The target was an archaeal ASCH domain-containing protein, and the binder was a nanobody.

Target sequence: MRFDVECVKQCLIEKGKVFTVRSYCLANANVYVDGVGICRRIRGFEVKQKSDLKKFVKLSGFGSVEEWWDKVSEFYGNKRKWLYLVKRL

Starting nanobody: QVQLQESGGGLVQAGGSLRLSCKASGITVSTYEMTWYRQAPGKERELVALIDSDGDTSTVDSVKGRFTISRDNVQNTVYLEMNNLKPEDTAVYYCNAGNVSTGEDYWGQGTQVTVSS

This is the structural model for those sequences.
């Protein structure tokens, strides 16, 4: 599992877990994260709008939901997307 | 409202066994990601084992083959079976209940495990 946004990867390293958004609906799995090691990826819900992310910001690596949504929109645009929790094992 | 109560800790000789329990109230454990963490003095808290809502389990390499997480949905309780205990397993063990869909994150108070040589 790839983390291209450094603040998200740092959150996983420092806090041991992070909420992140991906454009594929993926089952729960153990995944390797480069520079971190083996993690558990847990699927949440389909993200349809910025306000869906508001309560998860504190463990996202972003300073605000606006900053997080701007990055999500940059990567995925109008594609369907899902919230995941990633926990370092 | 939501409470997680750990029990089963104590003092044990190296090579011994313990079973930790996490009894939940206010939530149904089978719908949560249930995780055991531990924290030794002067160290950061670390994940030990988890069981997700599908019943799939994961353990960290340092305890693989020695620790087993399990769930009893009738008793609404999660267990950590610890075998072949070592002094480096000495820590406070915490139960955590998370739900990725709601953002819920609940913690127990912890139970002390001390492994003597």

The site lay mostly on the target's strands, where basic K17, R40 and K87 sat among hydrophobic F19, I42 and L85, with N28 and L89 in loops and K55 and F56 in a helix. Numbering runs sequentially along each chain rather than by an antibody scheme. All structures and outcomes here were predicted by computer, and no binding was measured.

## Trial 1: S53T and G98F

With S53T in CDR2 and G98F in CDR3, the modelled complex seemed more loosely bound. Neither original residue had a steady target contact, and the variant could not be placed reliably, leaving the cause open. The starting design was retained.

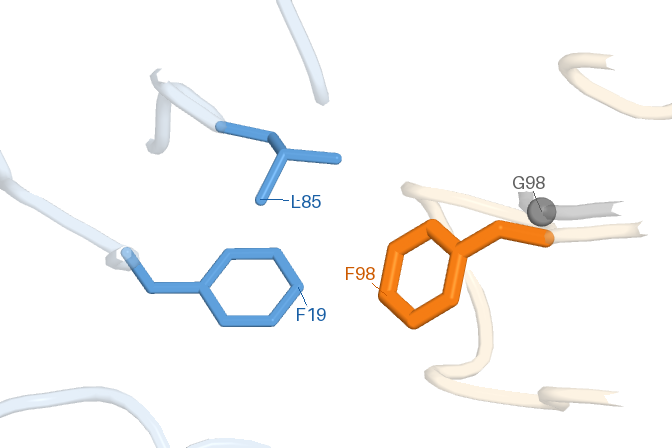
G98F near target F19 and L85, with the old side chain gray, the new one orange and target residues blue. Here and below, any dashes link polar atoms that lie close in one sampled model; the text goes by what most predictions agree on, which may be fewer bonds.

## Trial 2: N99D and S101L

The CDR3 pair N99D and S101L lowered predicted affinity. N99 had made no lasting contact, and S101 had only grazed target G44, F45 and F56. No dependable binding position emerged to explain the loss, and both were dropped.

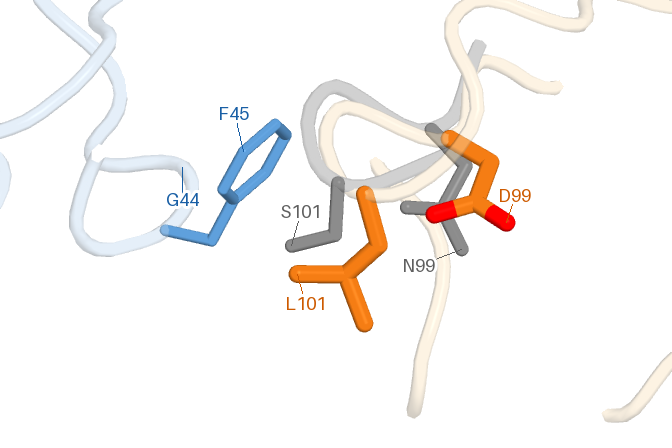
S101L and N99D, with target G44 and F45.

## Trial 3: D52E

In the prediction, D52E in CDR2 appeared to boost binding greatly. Glutamate kept aspartate's hydrogen bond to target N28 and salt bridge with R40, and added packing against I42. Its extra methylene probably let it reach hydrophobic surface without giving up the polar pairing. Binder V100 also gained target R43, although L50 and S58 lost contacts. This became the best design so far.

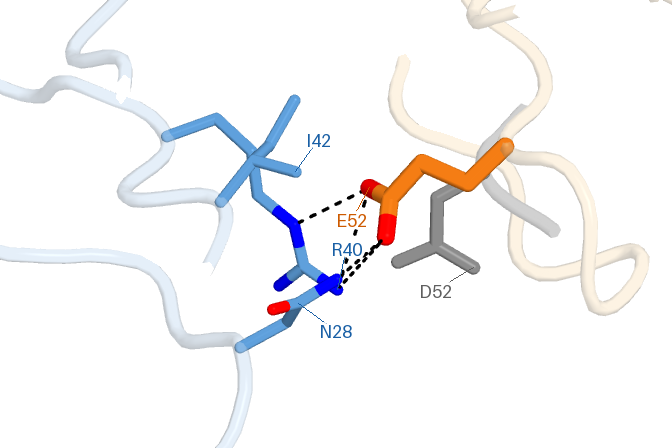
D52E, with target N28, R40 and I42.

## Trial 4: D56Q and S101R

With D56Q in CDR2 and S101R in CDR3, the predicted complex seemed more tightly bound. Q56 gave up the salt bridge with target R40, while binder L50 regained its packing there. R101 lay against target G44 and hydrogen-bonded to its backbone, where serine had only brushed F45 and F56. The credit could not be divided, and both were carried forward.

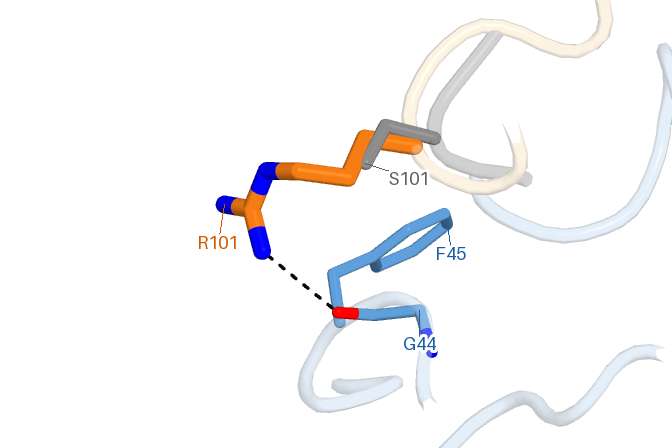
S101R, with target G44 and F45.

## Trial 5: S58R

S58R in CDR2 sharply lowered predicted affinity. Serine had sat lightly beside target N30, R40 and L89, whereas arginine pressed against R40. Crowding and repulsion between like charges probably outweighed a new salt bridge from binder E33 to target K87. Serine stayed.

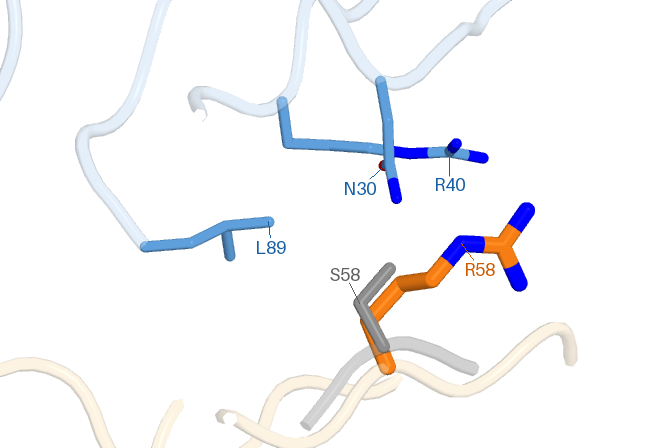
S58R, with target N30, R40 and L89.

## Trial 6: L50P

L50P in CDR2 appeared to compromise modelled binding severely. Leucine had packed against target R40, and the proline variant had no reliable placement. Proline lacks a backbone NH and may have distorted the binder's strand as well as removing that packing. It was discarded.

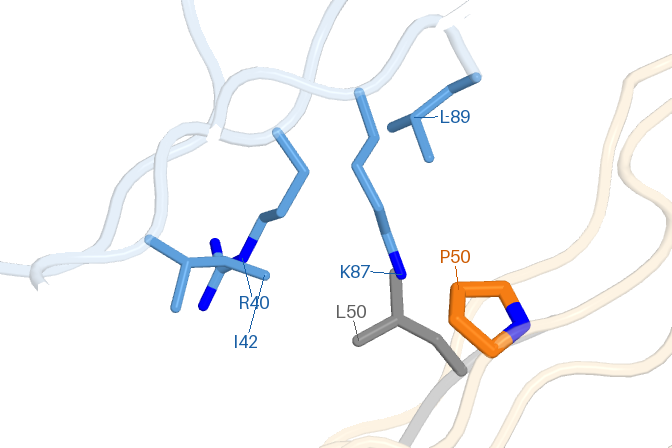
L50P, with target R40, I42, K87 and L89.

## Trial 7: D105W

With D105W in CDR3, the computed complex seemed more loosely bound. Tryptophan traded a salt bridge with target K17 for packing on F19, L85 and K87, while binder L50 and V100 lost contact with target R40 and R43, respectively. The bulky ring apparently did not repay those losses and was not kept.

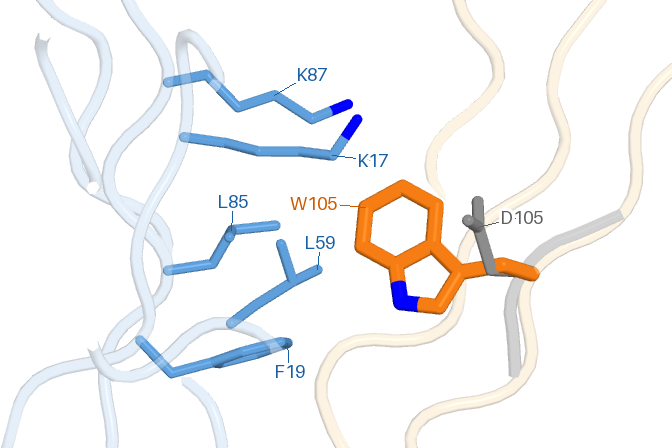
D105W, with target K17, F19, L59, L85 and K87.

## Trial 8: G98D

G98D in CDR3 raised predicted affinity. Where glycine had made no steady contact, aspartate formed salt bridges with target K17 and K87 and packed on L85. Filling this spot beside the lysines seemingly mattered more than the loss of binder V100's packing on target I42 and R43 and R101's hydrogen bond to target G44. This became the best design so far.

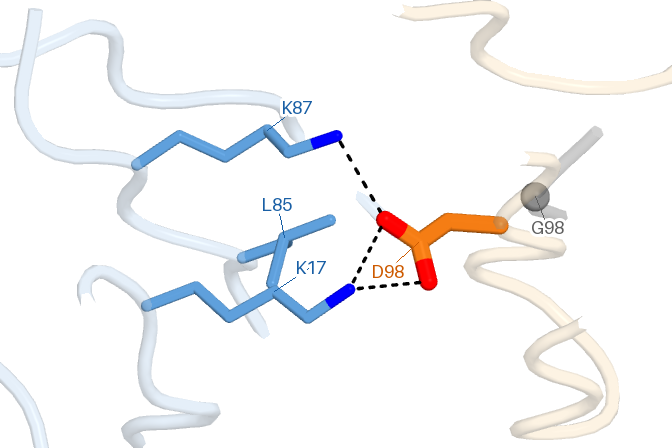
G98D, with target K17, L85 and K87.

## Trial 9: S58Y and G103S

According to the model, S58Y in CDR2 with G103S in CDR3 appeared to weaken binding greatly. Both replaced glancing contacts: Y58 packed on target N30 and R40 and hydrogen-bonded to R40, while S103 packed on target K55 and bonded to its backbone. However, binder L47, E52 and D98 lost their packing on target K87, I42 and L85, respectively. The new contacts may have shifted the binder out of a better fit, and neither substitution was kept.

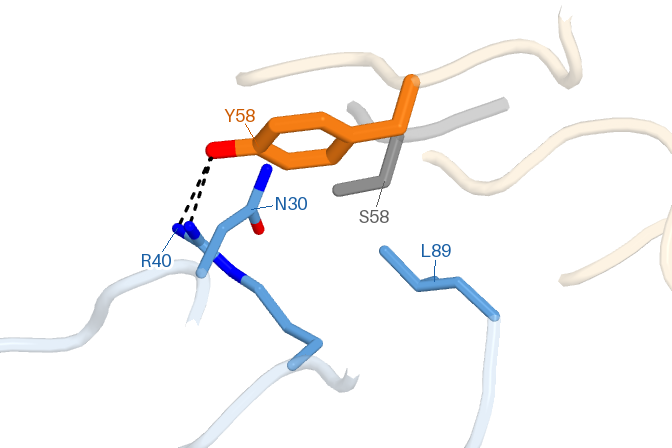
S58Y, with target N30, R40 and L89.

## Trial 10: E52D

With the reversion E52D, the predicted complex seemed more loosely bound. Aspartate still paired with target N28 and R40 but no longer reached I42. A restored hydrogen bond from binder S58 to target N30 evidently did not compensate, and glutamate stayed.

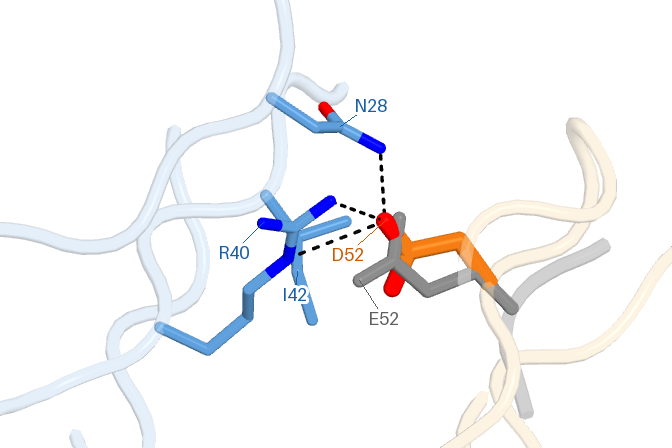
E52D, with target N28, R40 and I42.

## Trial 11: D98M

D98M left predicted affinity about unchanged. Methionine gave up the salt bridges with target K17 and K87 and the packing on L85, resting on F19 instead. Hydrophobic contact from a flexible side chain could apparently stand in for charge here. Without a gain, D98 was retained.

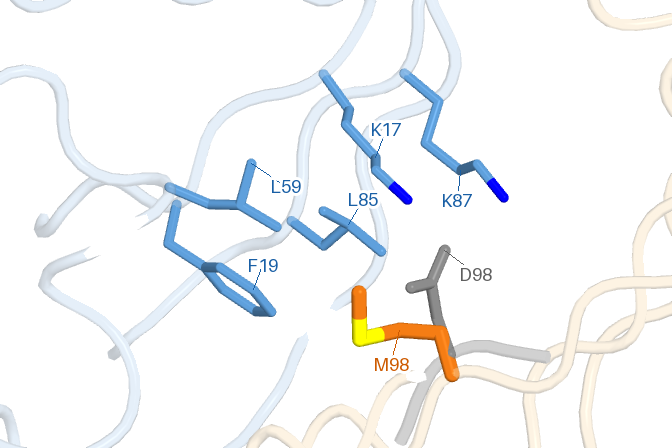
D98M, with target K17, F19, L59, L85 and K87.

## Trial 12: D54H

In the prediction, D54H in CDR2 appeared to be neutral. Aspartate had only skimmed target N28, and histidine made no steady contact, suggesting that this position contributed little. The best design so far was unchanged.

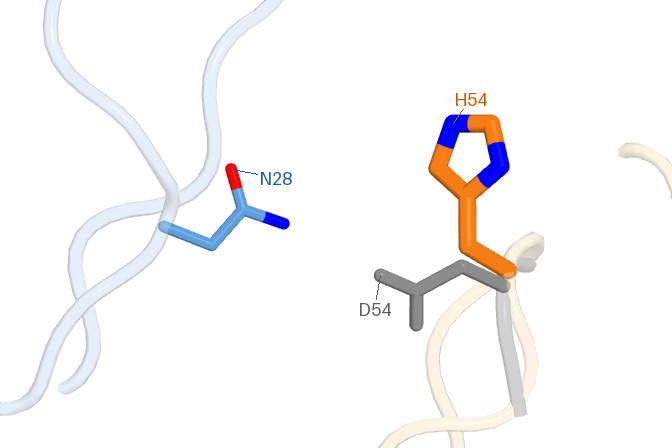
D54H, with target N28.

## Trial 13: N96E and D105S

With N96E and D105S in CDR3, the modelled complex seemed more tightly bound. Position 96 went from a hydrogen bond with target K17 to salt bridges with K17 and K87, while position 105 went from a salt bridge with K17 to a hydrogen bond. The negative charge had in effect moved to where both lysines could share it, which may explain the gain. The substitutions were only tested together, and both were carried forward.

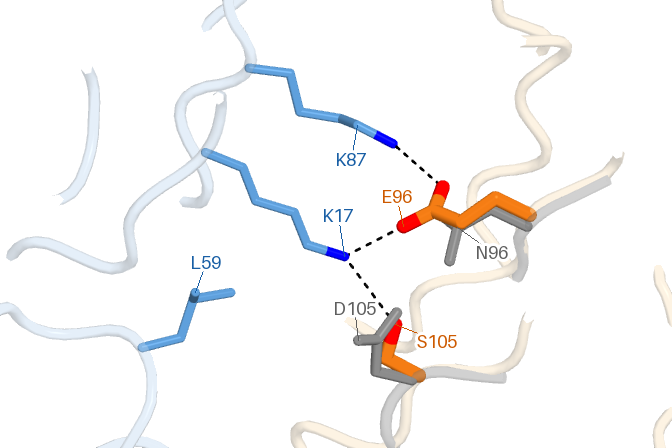
N96E and D105S, with target K17, L59 and K87.

## Trial 14: R101S and T102L

R101S with T102L in CDR3 lowered predicted affinity steeply. Before and after, position 101 only grazed target F45 and F56, though it lost a faint touch on G44, and position 102 only grazed K55 and F56. These contacts did not explain so large a drop. Both substitutions were dropped.

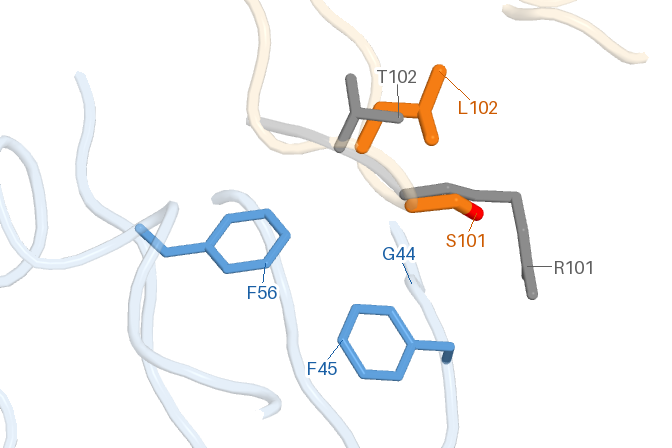
R101S and T102L, with target G44, F45 and F56.

## Trial 15: D98F

D98F appeared to compromise computed binding heavily. Phenylalanine packed on target F19 and L85 but lost the salt bridges with K17 and K87. Binder S105 also lost its hydrogen bond to target K17, and L50 its packing on R40. Since methionine had been tolerated, albeit before N96E and D105S, the rigid ring may have mattered as well as the missing charge. D98 stayed.

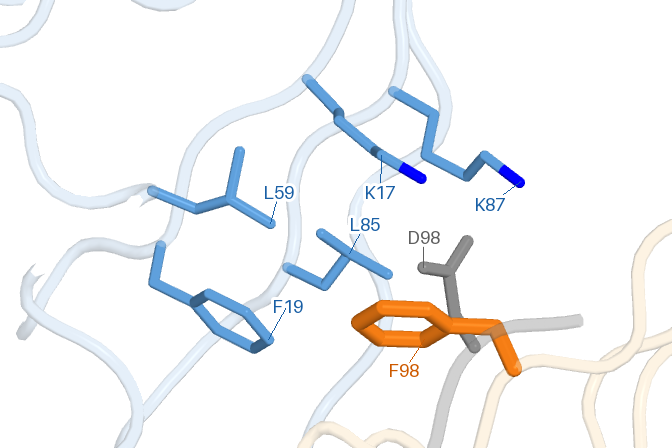
D98F, with target K17, F19, L59, L85 and K87.

## Trial 16: Q56I

With Q56I, the predicted complex seemed about as tightly bound. Glutamine had by then formed a hydrogen bond to target R40, which isoleucine merely brushed. That bond apparently added little, perhaps because binder E52 already paired with this arginine. Q56 was retained.

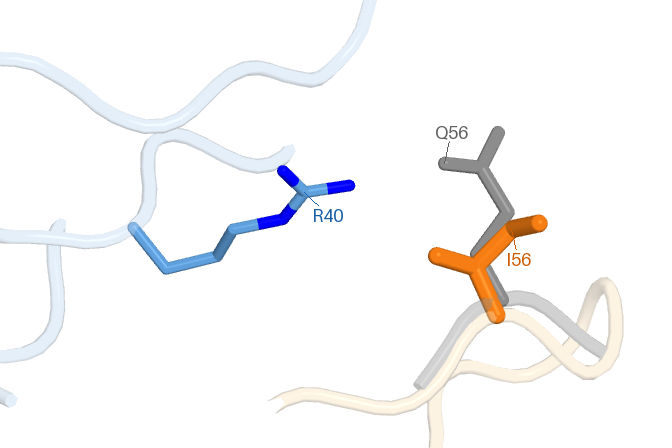
Q56I, with target R40.

## Trial 17: E52D

Tried on the updated design, E52D again lowered predicted affinity. The bonds to target N28 and R40 survived, but the residue's packing on I42 disappeared. Binder V100 picked up I42, S58 bonded to target N30, and L50 moved from target R40 to K87, apparently without making up the difference. E52 stayed.

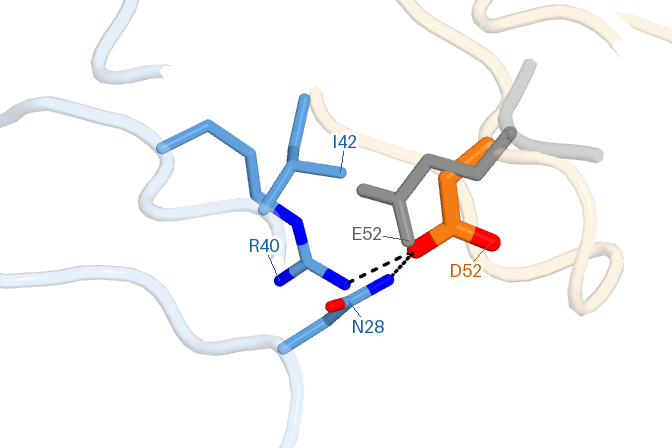
E52D, with target N28, R40 and I42.

## Trial 18: T35M and V100T

According to the model, T35M in CDR1 with V100T in CDR3 appeared to weaken binding greatly. M35 replaced a hydrogen bond to target K87 with packing, and the more polar T100 kept target L85 but lost G44. Binder L47, D98 and S105 also lost contacts with target K87, L85 and K17, respectively. Either substitution could have unsettled the region around the lysines, and neither was kept.

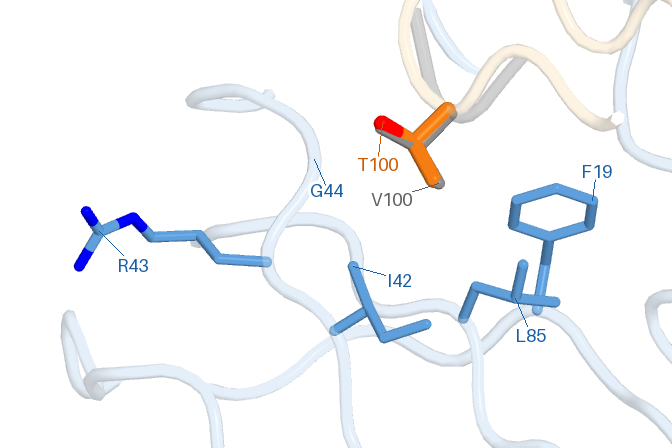
V100T, with target F19, I42, R43, G44 and L85.

## Trial 19: T35N and S58Q

With T35N and S58Q, the predicted complex seemed far more loosely bound. N35 preserved the hydrogen bond to target K87, and Q58 bonded to target N30 and packed on R40, which serine had only skimmed. As in the S58Y variant, binder L47 lost target K87 and E52 lost I42. This suggested crowding at position 58, though T35N could also have contributed. Both were discarded.

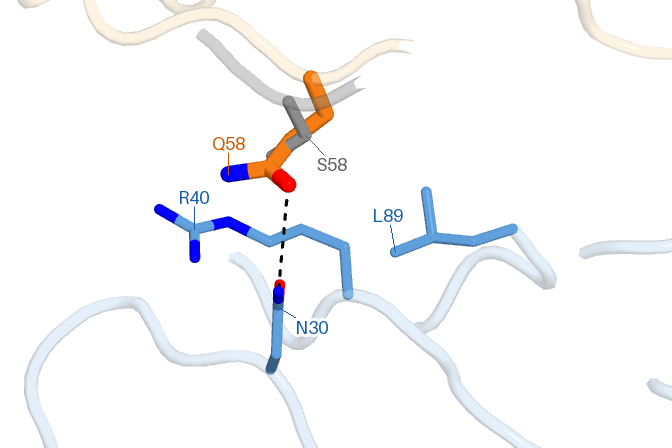
S58Q, with target N30, R40 and L89.

## What the predictions favored

The overall best design came from trial 13 and carried D52E, D56Q, N96E, G98D, S101R and D105S. Its interface was modelled with confidence, and it was predicted to bind far better than the start.

Final nanobody: QVQLQESGGGLVQAGGSLRLSCKASGITVSTYEMTWYRQAPGKERELVALIESDGQTSTVDSVKGRFTISRDNVQNTVYLEMNNLKPEDTAVYYCEADNVRTGESYWGQGTQVTVSS

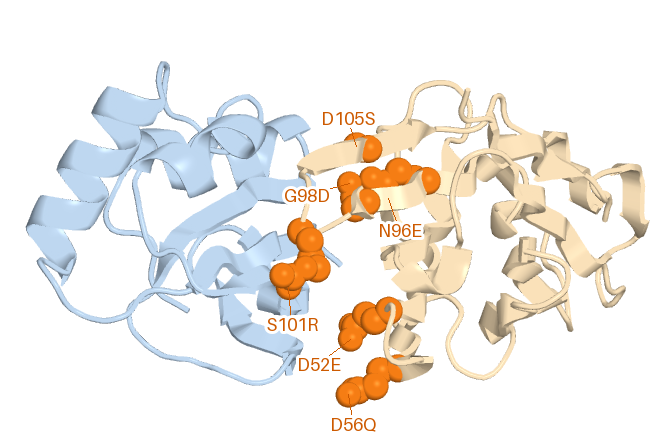
The whole final complex, with the target pale blue, the binder pale orange and side chains that differ from the start as orange spheres.

The predictions favored acidic side chains placed to meet the target's basic residues. The clearest preference was glutamate at binder position 52, long enough to pack on target I42 while pairing with N28 and R40. Binder E96 and D98 shared target K17 and K87, supported by hydrogen bonds from T35 and S105, although methionine was tolerated at 98 in an earlier design.

Hydrophobic side chains completed the modelled interface: binder L50 on target R40, V100 on G44 and L85, and framework L47 and V60 on L89. Binder positions 54 and 56 accepted the alternatives tried, while the value of R101 was never isolated.

The predictions argued against proline at binder position 50 and large aromatic rings at 98 or 105. They also favored keeping position 58 small, since every larger residue tried there, alone or paired, accompanied a steep loss. Extra contacts were not enough when they brought a positive charge against target R40 or came at the expense of existing packing.